Scientist: The target is an A-factor biosynthesis hotdog domain-containing protein from Actinomycetes. Its sequence, possibly a single domain, is: MTDHAVHPASAALGFEATVPPFAVNRRSAAEVFVTDAGRVAPDEFVVAMRVPRGHVLWSDQSGPWHDTVSTVEAFRQAFVLVRNKYLDVPRGTPSGVQRLDLAVEDLDAYRDDGVSPLDGVVQLRVTRPEGHGDTFEITGTYTVGSTLAMTLSFSSIMFPRESYEEIRAYQRSRRTAGTAPEVRPVDPASVGRRDPRNVVVGRTPSRPDRFPVVLDRSHPSFFDRDYDHVPGALLIEALRQSTLLTSANGGGAALTRAALDFTTFVELDAPVACSVSVARGASPDVVTASANVEQYGERVAGGTLELTAYP

The starting minibinder, 63 residues long, is: METLFAFIVRKIEKIGNIKTREELRKLVREIVYEYFEENGLSPDEFDYVFYRQKVYFRILFGL

The two are predicted to dock like this:
Amino acid sequence: MTDHAVHPASAALGFEATVPPFAVNRRSAAEVFVTDAGRVAPDEFVVAMRVPRGHVLWSDQSGPWHDTVSTVEAFRQAFVLVRNKYLDVPRGTPSGVQRLDLAVEDLDAYRDDGVSPLDGVVQLRVTRPEGHGDTFEITGTYTVGSTLAMTLSFSSIMFPRESYEEIRAYQRSRRTAGTAPEVRPVDPASVGRRDPRNVVVGRTPSRPDRFPVVLDRSHPSFFDRDYDHVPGALLIEALRQSTLLTSANGGGAALTRAALDFTTFVELDAPVACSVSVARGASPDVVTASANVEQYGERVAGGTLELTAYP
Amino acid sequence: METLFAFIVRKIEKIGNIKTREELRKLVREIVYEYFEENGLSPDEFDYVFYRQKVYFRILFGL
Repeated sequence: MTDHAVHPASAALGFEATVPPFAVNRRSAAEVFVTDAGRVAPDEFVVAMRVPRGHVLWSDQSGPWHDTVSTVEAFRQAFVLVRNKYLDVPRGTPSGVQRLDLAVEDLDAYRDDGVSPLDGVVQLRVTRPEGHGDTFEITGTYTVGSTLAMTLSFSSIMFPRESYEEIRAYQRSRRTAGTAPEVRPVDPASVGRRDPRNVVVGRTPSRPDRFPVVLDRSHPSFFDRDYDHVPGALLIEALRQSTLLTSANGGGAALTRAALDFTTFVELDAPVACSVSVARGASPDVVTASANVEQYGERVAGGTLELTAYP
Repeated sequence: METLFAFIVRKIEKIGNIKTREELRKLVREIVYEYFEENGLSPDEFDYVFYRQKVYFRILFGL
């Protein structure tokens, strides 16, 4: 196993106490992973993470594995803390992720020993492209002990509050208000979950490659804070679950790569569905997929995913 | 007074279906330029304001 060197300042980070929920744009203490942070260069930061063992969503994976998607939430919290604490972005600034790329570098880093929380360090580099100071480009690594577990990059756009409100009012005025139909969720085991609340897709009997999305606005993790649109985390989970169902993997695989775009806001009051096309990957353990999220007959998110069977 | 965003909405709605990012970029640029001319605004802010509006309408149109 090859050591991955994290910045030496990470040795001083503590894991015993979380930051306040508002520091990572959360309401519930149960949703907070960040325990400590430091600035190590003008555009580089180290952030300590503890993913607790009793988490309603991220501890609900079948088998003895931590959920690799919990690391995406860790990167999101790290960036929110960093932008607010170190980069002069006011709390509550509306924002959106436009693009996300991830690769699990060592799946063994996610083994669950049944007693320990998942402790790790996010190291981020955060830049603003010249000429438009509203967009951040973020790249980083997630390290568990001395093991590089994941690399991730994403872009995030900040909106002035008044611009956000104007844009959203216009967007909603062009969309047909309605009631999303009730979606019957699939069996939790088929998507690697134990709790039915964490199943976010159903089936379309006439369309085996199309999966309506369950929008449970009472979900304690996806809707921990007020949202006027479907959270990106819910869309990622829907894409993961839809890919599992299409690959007939039965929940025995981890999300190990993704290249996703989030092209526009997804409304909470209209039907949302995933469409998935899978292919065999480079080995029998790997499934690759091309997937889309649709609303109003339009593609609103999607890209490529890879699922890797647990060893 | 009409905001820049409202001005762009009004102009774009008369033009019809925009299919590509390049079409959007060109239209937004022309419309923002027109707005700057009509309101006597400083050209020093043009590039920043144009870029911001281009991104907003890219998101709105799912491009």

Where does it sit?

Colleague: Against a target helix bearing E166, I167, Y170 and R174, and nearby loops carrying H132, D134, F159 and T264. Residues numbered above 63 are always the target's, and the rest are the binder's. All structures and binding effects here are computed estimates that experiments would have to confirm.

Scientist: Does L60->A lose or gain affinity?

Colleague: It gains predicted affinity and becomes the baseline. In the binder's third helix, leucine touches I167, Y170 and Q171. Alanine keeps Y170 and adds a backbone hydrogen bond to R174. F57 and F61 now reach Y170 too, suggesting that the smaller side chain lets its neighbours settle closer.

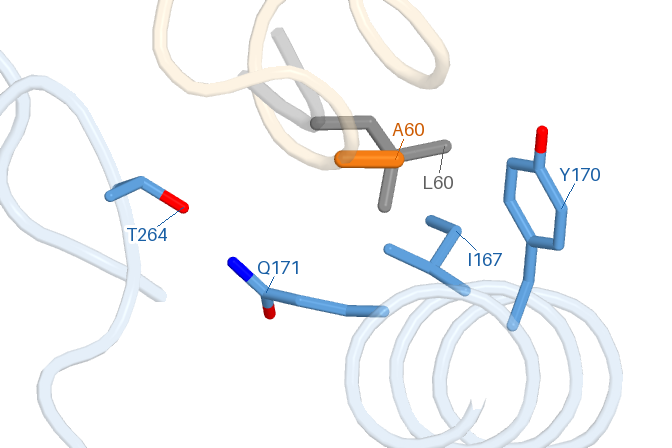
L60->A beside target I167, Y170, Q171 and T264, with the old side chain gray, the new orange and the target blue. Each close-up shows one of several predicted models, with close polar atoms joined by dashes; the description keeps to bonds found in a majority of the models.

Scientist: What happens to binding with K14->E/F61->L?

Colleague: Predicted binding increases, and both replacements join the baseline. Position 14, in the first helix, makes no lasting contact either way, while L61 lies against Y170 and R174 as phenylalanine does. A60 loses its bond to R174, but E13 gains a salt bridge there. Neither replacement can be credited alone.

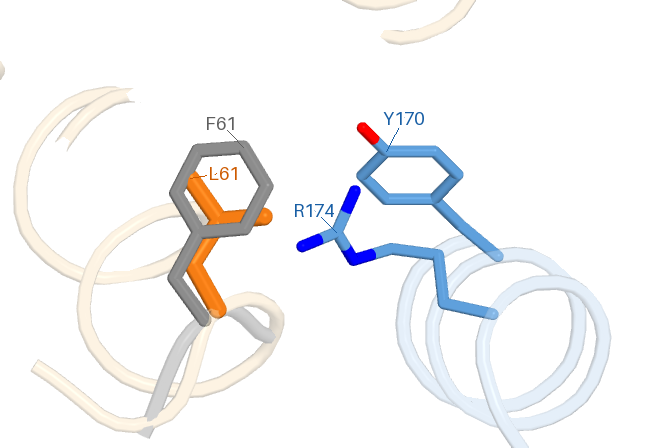
F61->L beside target Y170 and R174.

Scientist: Is P43->M/Y48->K/G62->N neutral?

Colleague: No, it's predicted to be beneficial, and all three enter the baseline. Position 43 stays off the target. K48 rests on H132, where tyrosine only grazes D134, and D47 also reaches H132. In the terminal loop, glycine's faint contacts give way to N62 lying against T264 and hydrogen-bonding to T263, E298 and the R299 backbone. That network plausibly contributes, though this round cannot isolate it.

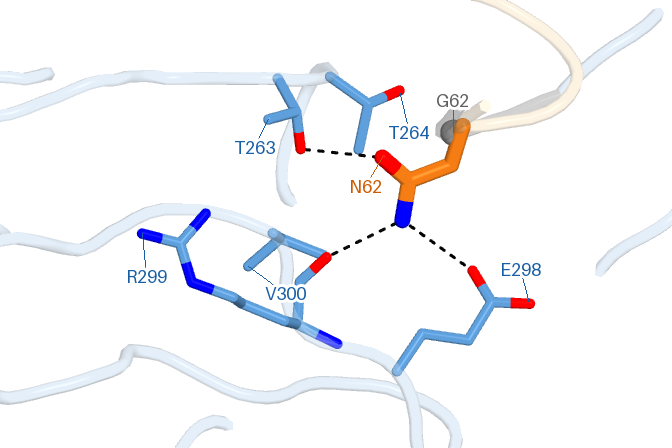
G62->N among target T263, T264, E298 and R299.

Scientist: Does D47->S lose affinity?

Colleague: No, predicted affinity is about the same, so the baseline keeps D47. Both side chains touch H132, suggesting that this contact needs no negative charge.

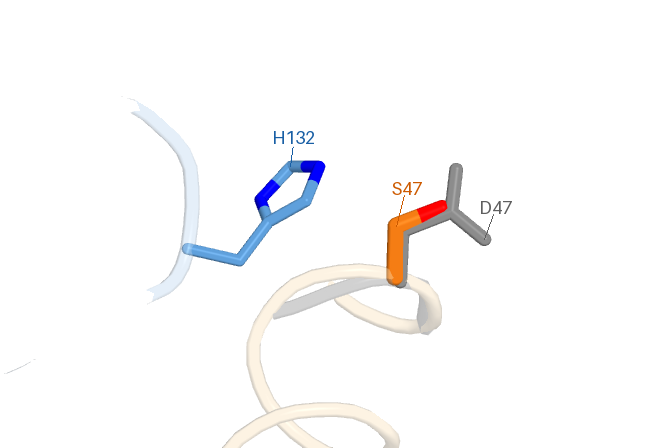
D47->S beside target H132.

Scientist: Is F5->Y/Y56->H/A60->P a gain or a loss?

Colleague: A large predicted loss, with no reliable binding position found. In the baseline, F5 covers E166, I167 and Y170, Y56 covers F159, S163 and I167, and A60 meets Y170. Proline may disrupt the helix, but any of the three could be responsible.

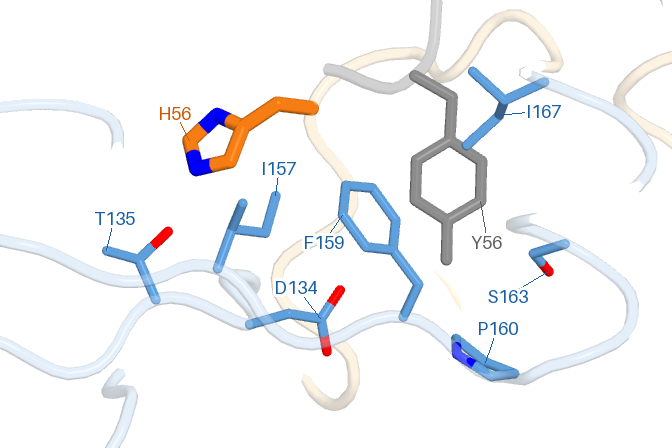
Y56->H, overlaid on the baseline's pose, near target F159, S163 and I167.

Scientist: What does A60->Y/N62->Q do?

Colleague: Predicted binding decreases sharply. Tyrosine leaves Y170 and only brushes Q171 and T264, perhaps for lack of room, and F57 loses Y170 as well. Q62 keeps the R299 backbone bond but drops those to T263 and E298.

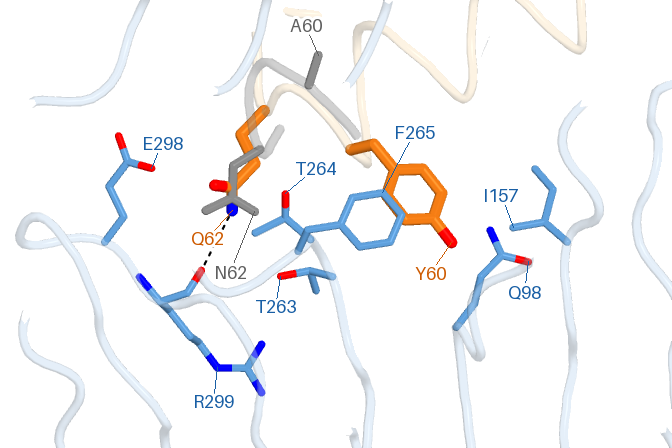
A60->Y/N62->Q near target T263, T264, E298 and R299.

Scientist: Is F5->H a neutral change?

Colleague: No, it's predicted to be detrimental. Histidine keeps E166 and I167 but misses Y170, and the binder's T3 loses its hydrogen bond to E166. A smaller, more polar ring seems to cover this patch less well.

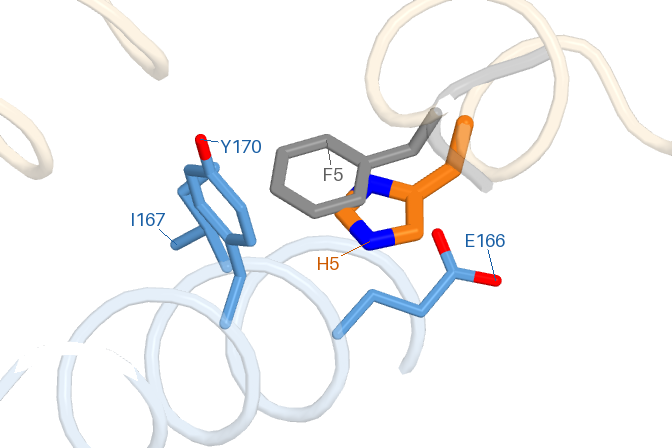
F5->H beside target E166, I167 and Y170.

Scientist: Does I59->M/N62->Q cost affinity?

Colleague: Yes, the predicted loss is large. M59 preserves isoleucine's contacts with F159 and F265 and its backbone bond to T264, so those reveal no fault. Q62 trades asparagine's hydrogen bonds for one to R175.

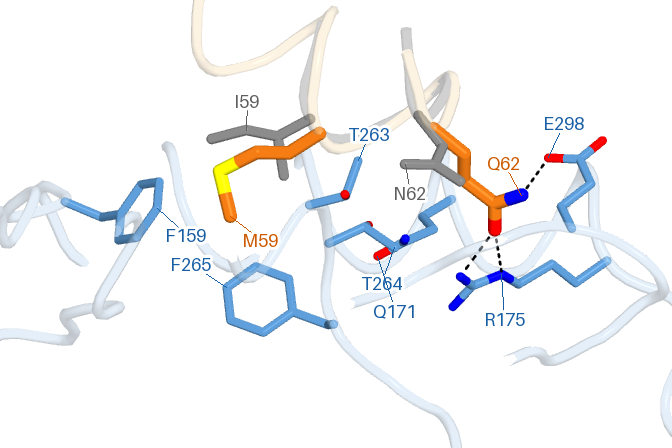
I59->M/N62->Q near target F159, R175, T264 and F265.

Scientist: Does F5->R/A60->S/L61->M gain or lose?

Colleague: It loses heavily in the prediction, and no dependable placement emerges. All three original residues touch Y170. Adding charge and polarity around that ring may be unfavorable, but the effects cannot be separated.

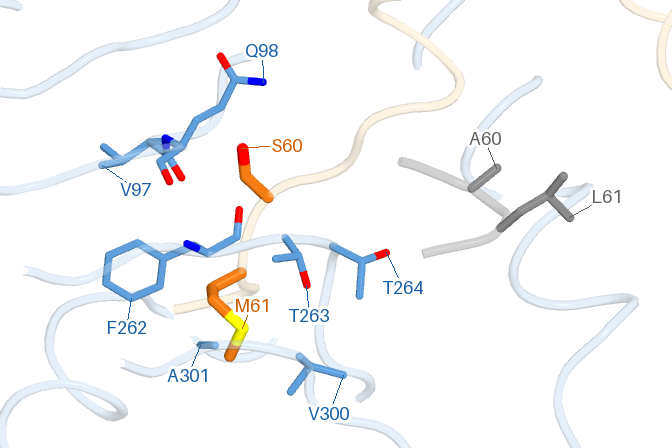
A60->S/L61->M, overlaid on the baseline's pose, near target Q98, T263, T264 and V300.

Scientist: What happens with D47->N/K48->H/N62->M?

Colleague: Predicted binding falls steeply. N47 leaves H132, and H48 only skims that loop. M62 touches T264 and E298 but has no amide to sustain asparagine's hydrogen bonds. The E13 salt bridge to R174 also disappears.

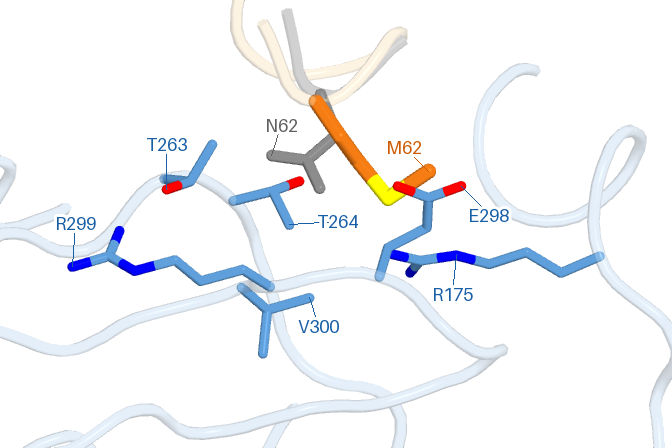
N62->M near target T263, T264, E298 and R299.

Scientist: Is F5->V/D47->S/F57->L neutral?

Colleague: No, it's computed to weaken binding. V5 falls short of Y170, though L57 keeps phenylalanine's contact there. S47 leaves H132, A60 leaves Y170 and I59 leaves F159. Since D47->S alone is neutral, the hydrophobic replacements are likelier causes.

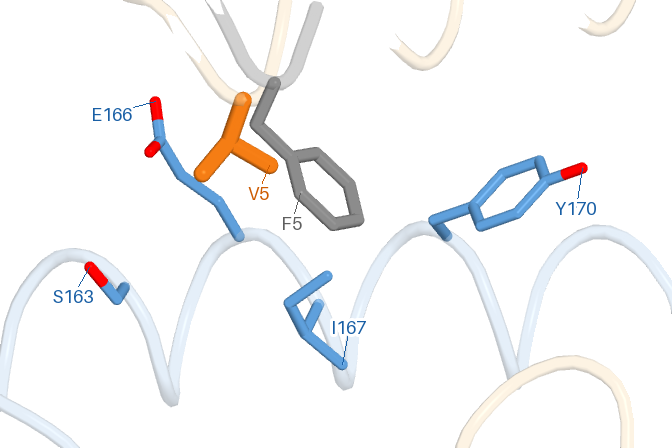
F5->V beside target E166, I167 and Y170.

Scientist: Does I12->W lose affinity?

Colleague: Yes, predicted affinity drops. Both side chains merely graze Y170, but neighbouring E13 loses its hydrogen bond to Y170 and its salt bridge to R174. The bulky ring may displace E13 while adding little itself.

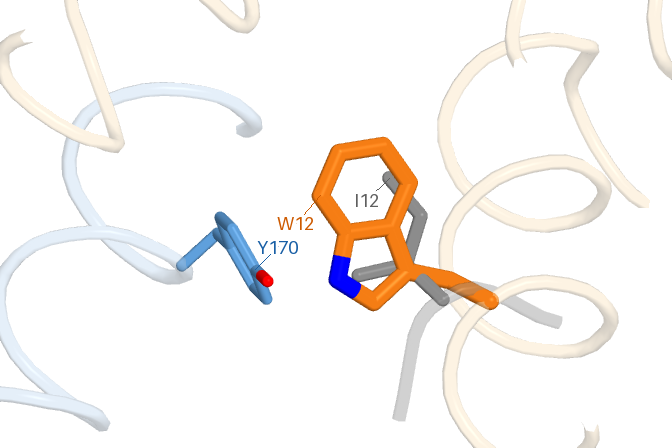
I12->W beside target Y170.

Scientist: Does N62->Q alone lose or gain?

Colleague: It loses predicted affinity. Glutamine stays against T264 but bonds to R175 instead of T263, E298 and R299. One extra methylene apparently misplaces the amide. The drop is smaller than when it accompanies A60->Y or I59->M, suggesting that each of those adds a cost.

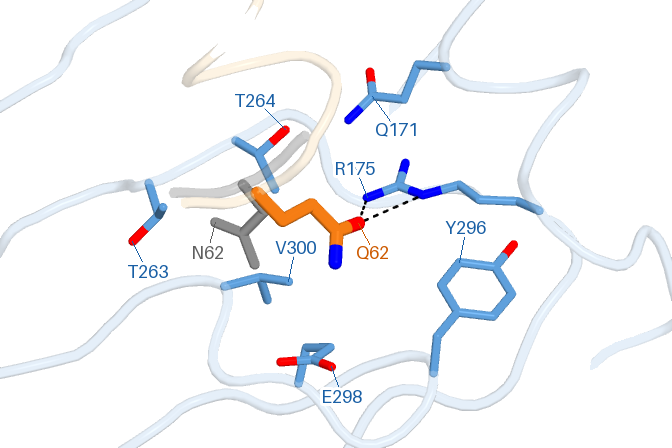
N62->Q near target R175, T263, T264 and E298.

Scientist: What does A60->L/N62->H do to binding?

Colleague: It decreases greatly in the prediction. L60 regains its starting contacts with I167 and Q171, yet the first round favors alanine. H62 bonds to E298 but misses T263 and R299. Both replacements could contribute.

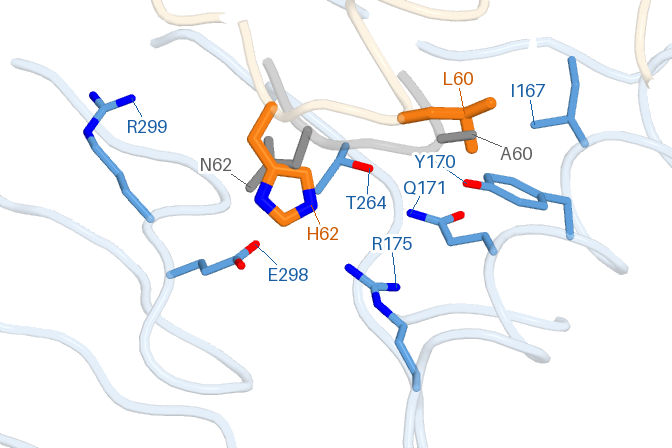
A60->L/N62->H near target I167, Y170, Q171, T264 and E298.

Scientist: Is F5->Y/K48->E neutral?

Colleague: No, it's predicted to be harmful. Y5 keeps Y170 and bonds to the E166 backbone, but loses I167, while T3 lets go of E166. E48 leaves H132, possibly repelled by nearby D134. Their shares are unresolved.

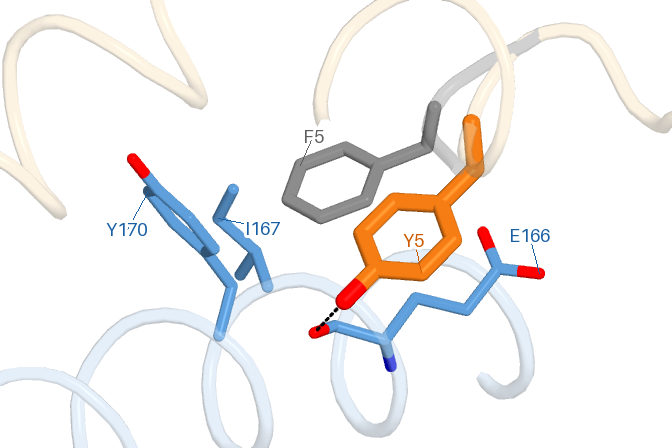
F5->Y beside target E166, I167 and Y170.

Scientist: Does E13->V/D47->E/N62->R give up affinity?

Colleague: Yes, predicted affinity is lost. Valine cannot make glutamate's polar links to Y170 and R174, and E47 slips from H132 to brush G131. R62 forms a salt bridge with E298, but asparagine's network is gone.

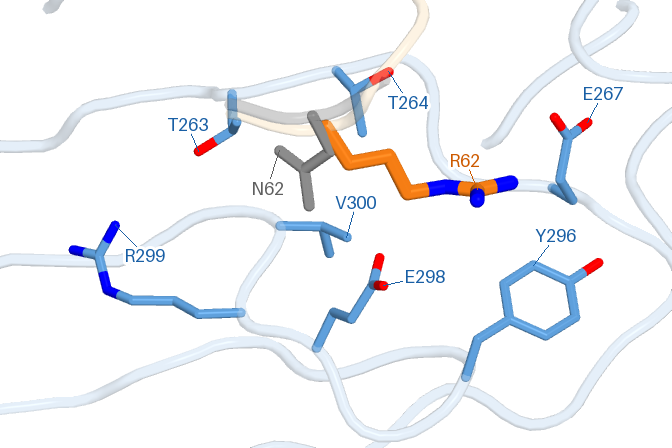
N62->R near target T264, Y296 and E298.

Scientist: Is Y56->L/F57->Y a loss or a gain?

Colleague: A predicted loss. L56 keeps F159 and I167 but misses S163, while Y57 adds I167 to its Y170 contact. F5 loses I167 and T3 loses E166, so the shared packing may have shifted unfavorably.

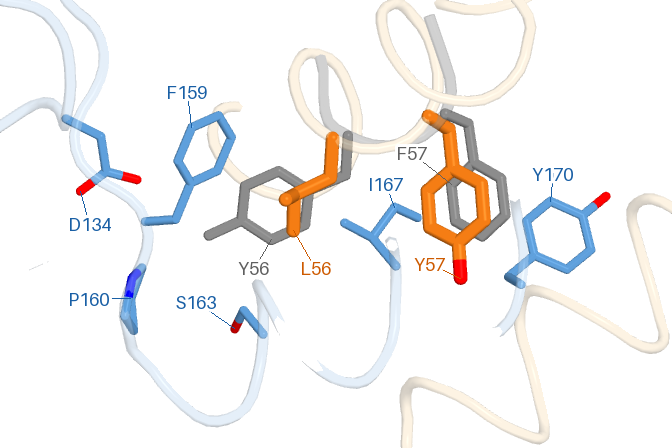
Y56->L/F57->Y near target F159, S163, I167 and Y170.

Scientist: Which design is best overall?

Colleague: The third round's baseline, carrying K14->E/P43->M/Y48->K/L60->A/F61->L/G62->N. It has a confidently modelled interface and is predicted to bind far better than the start. Its sequence is: METLFAFIVRKIEEIGNIKTREELRKLVREIVYEYFEENGLSMDEFDKVFYRQKVYFRIALNL

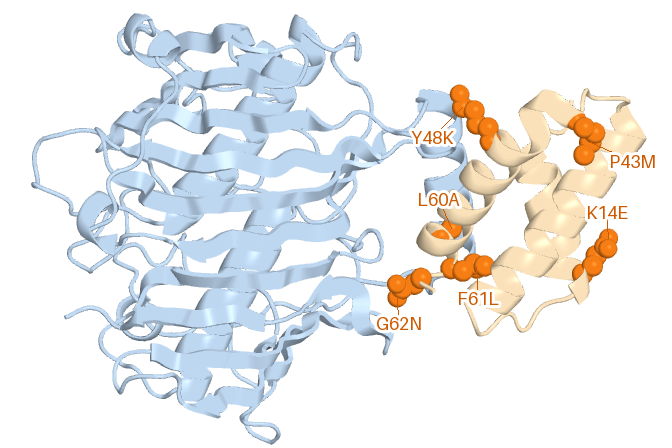
The final complex, with the target pale blue, the binder pale orange and the changed side chains as orange spheres.

Scientist: What does this target want from a binder?

Colleague: The predictions favor hydrophobic cover around Y170 from F5, V9, F57 and L61, with a small alanine at 60. Y56 and I59 supply aromatic and branched side chains against F159. Polar anchors surround that core: T3 to E166, E13 to Y170 and R174, R52 to D134, and the short amide of N62 to T263, E298 and R299. K48 and Y51 meet H132, where position 47 accepts aspartate or serine.

They argue against bulk at 12 or 60, a smaller or more polar residue at 5, and lengthening the side chain at 62. The evidence is clearest for positions 5, 12, 60 and 62, where single replacements isolate an effect.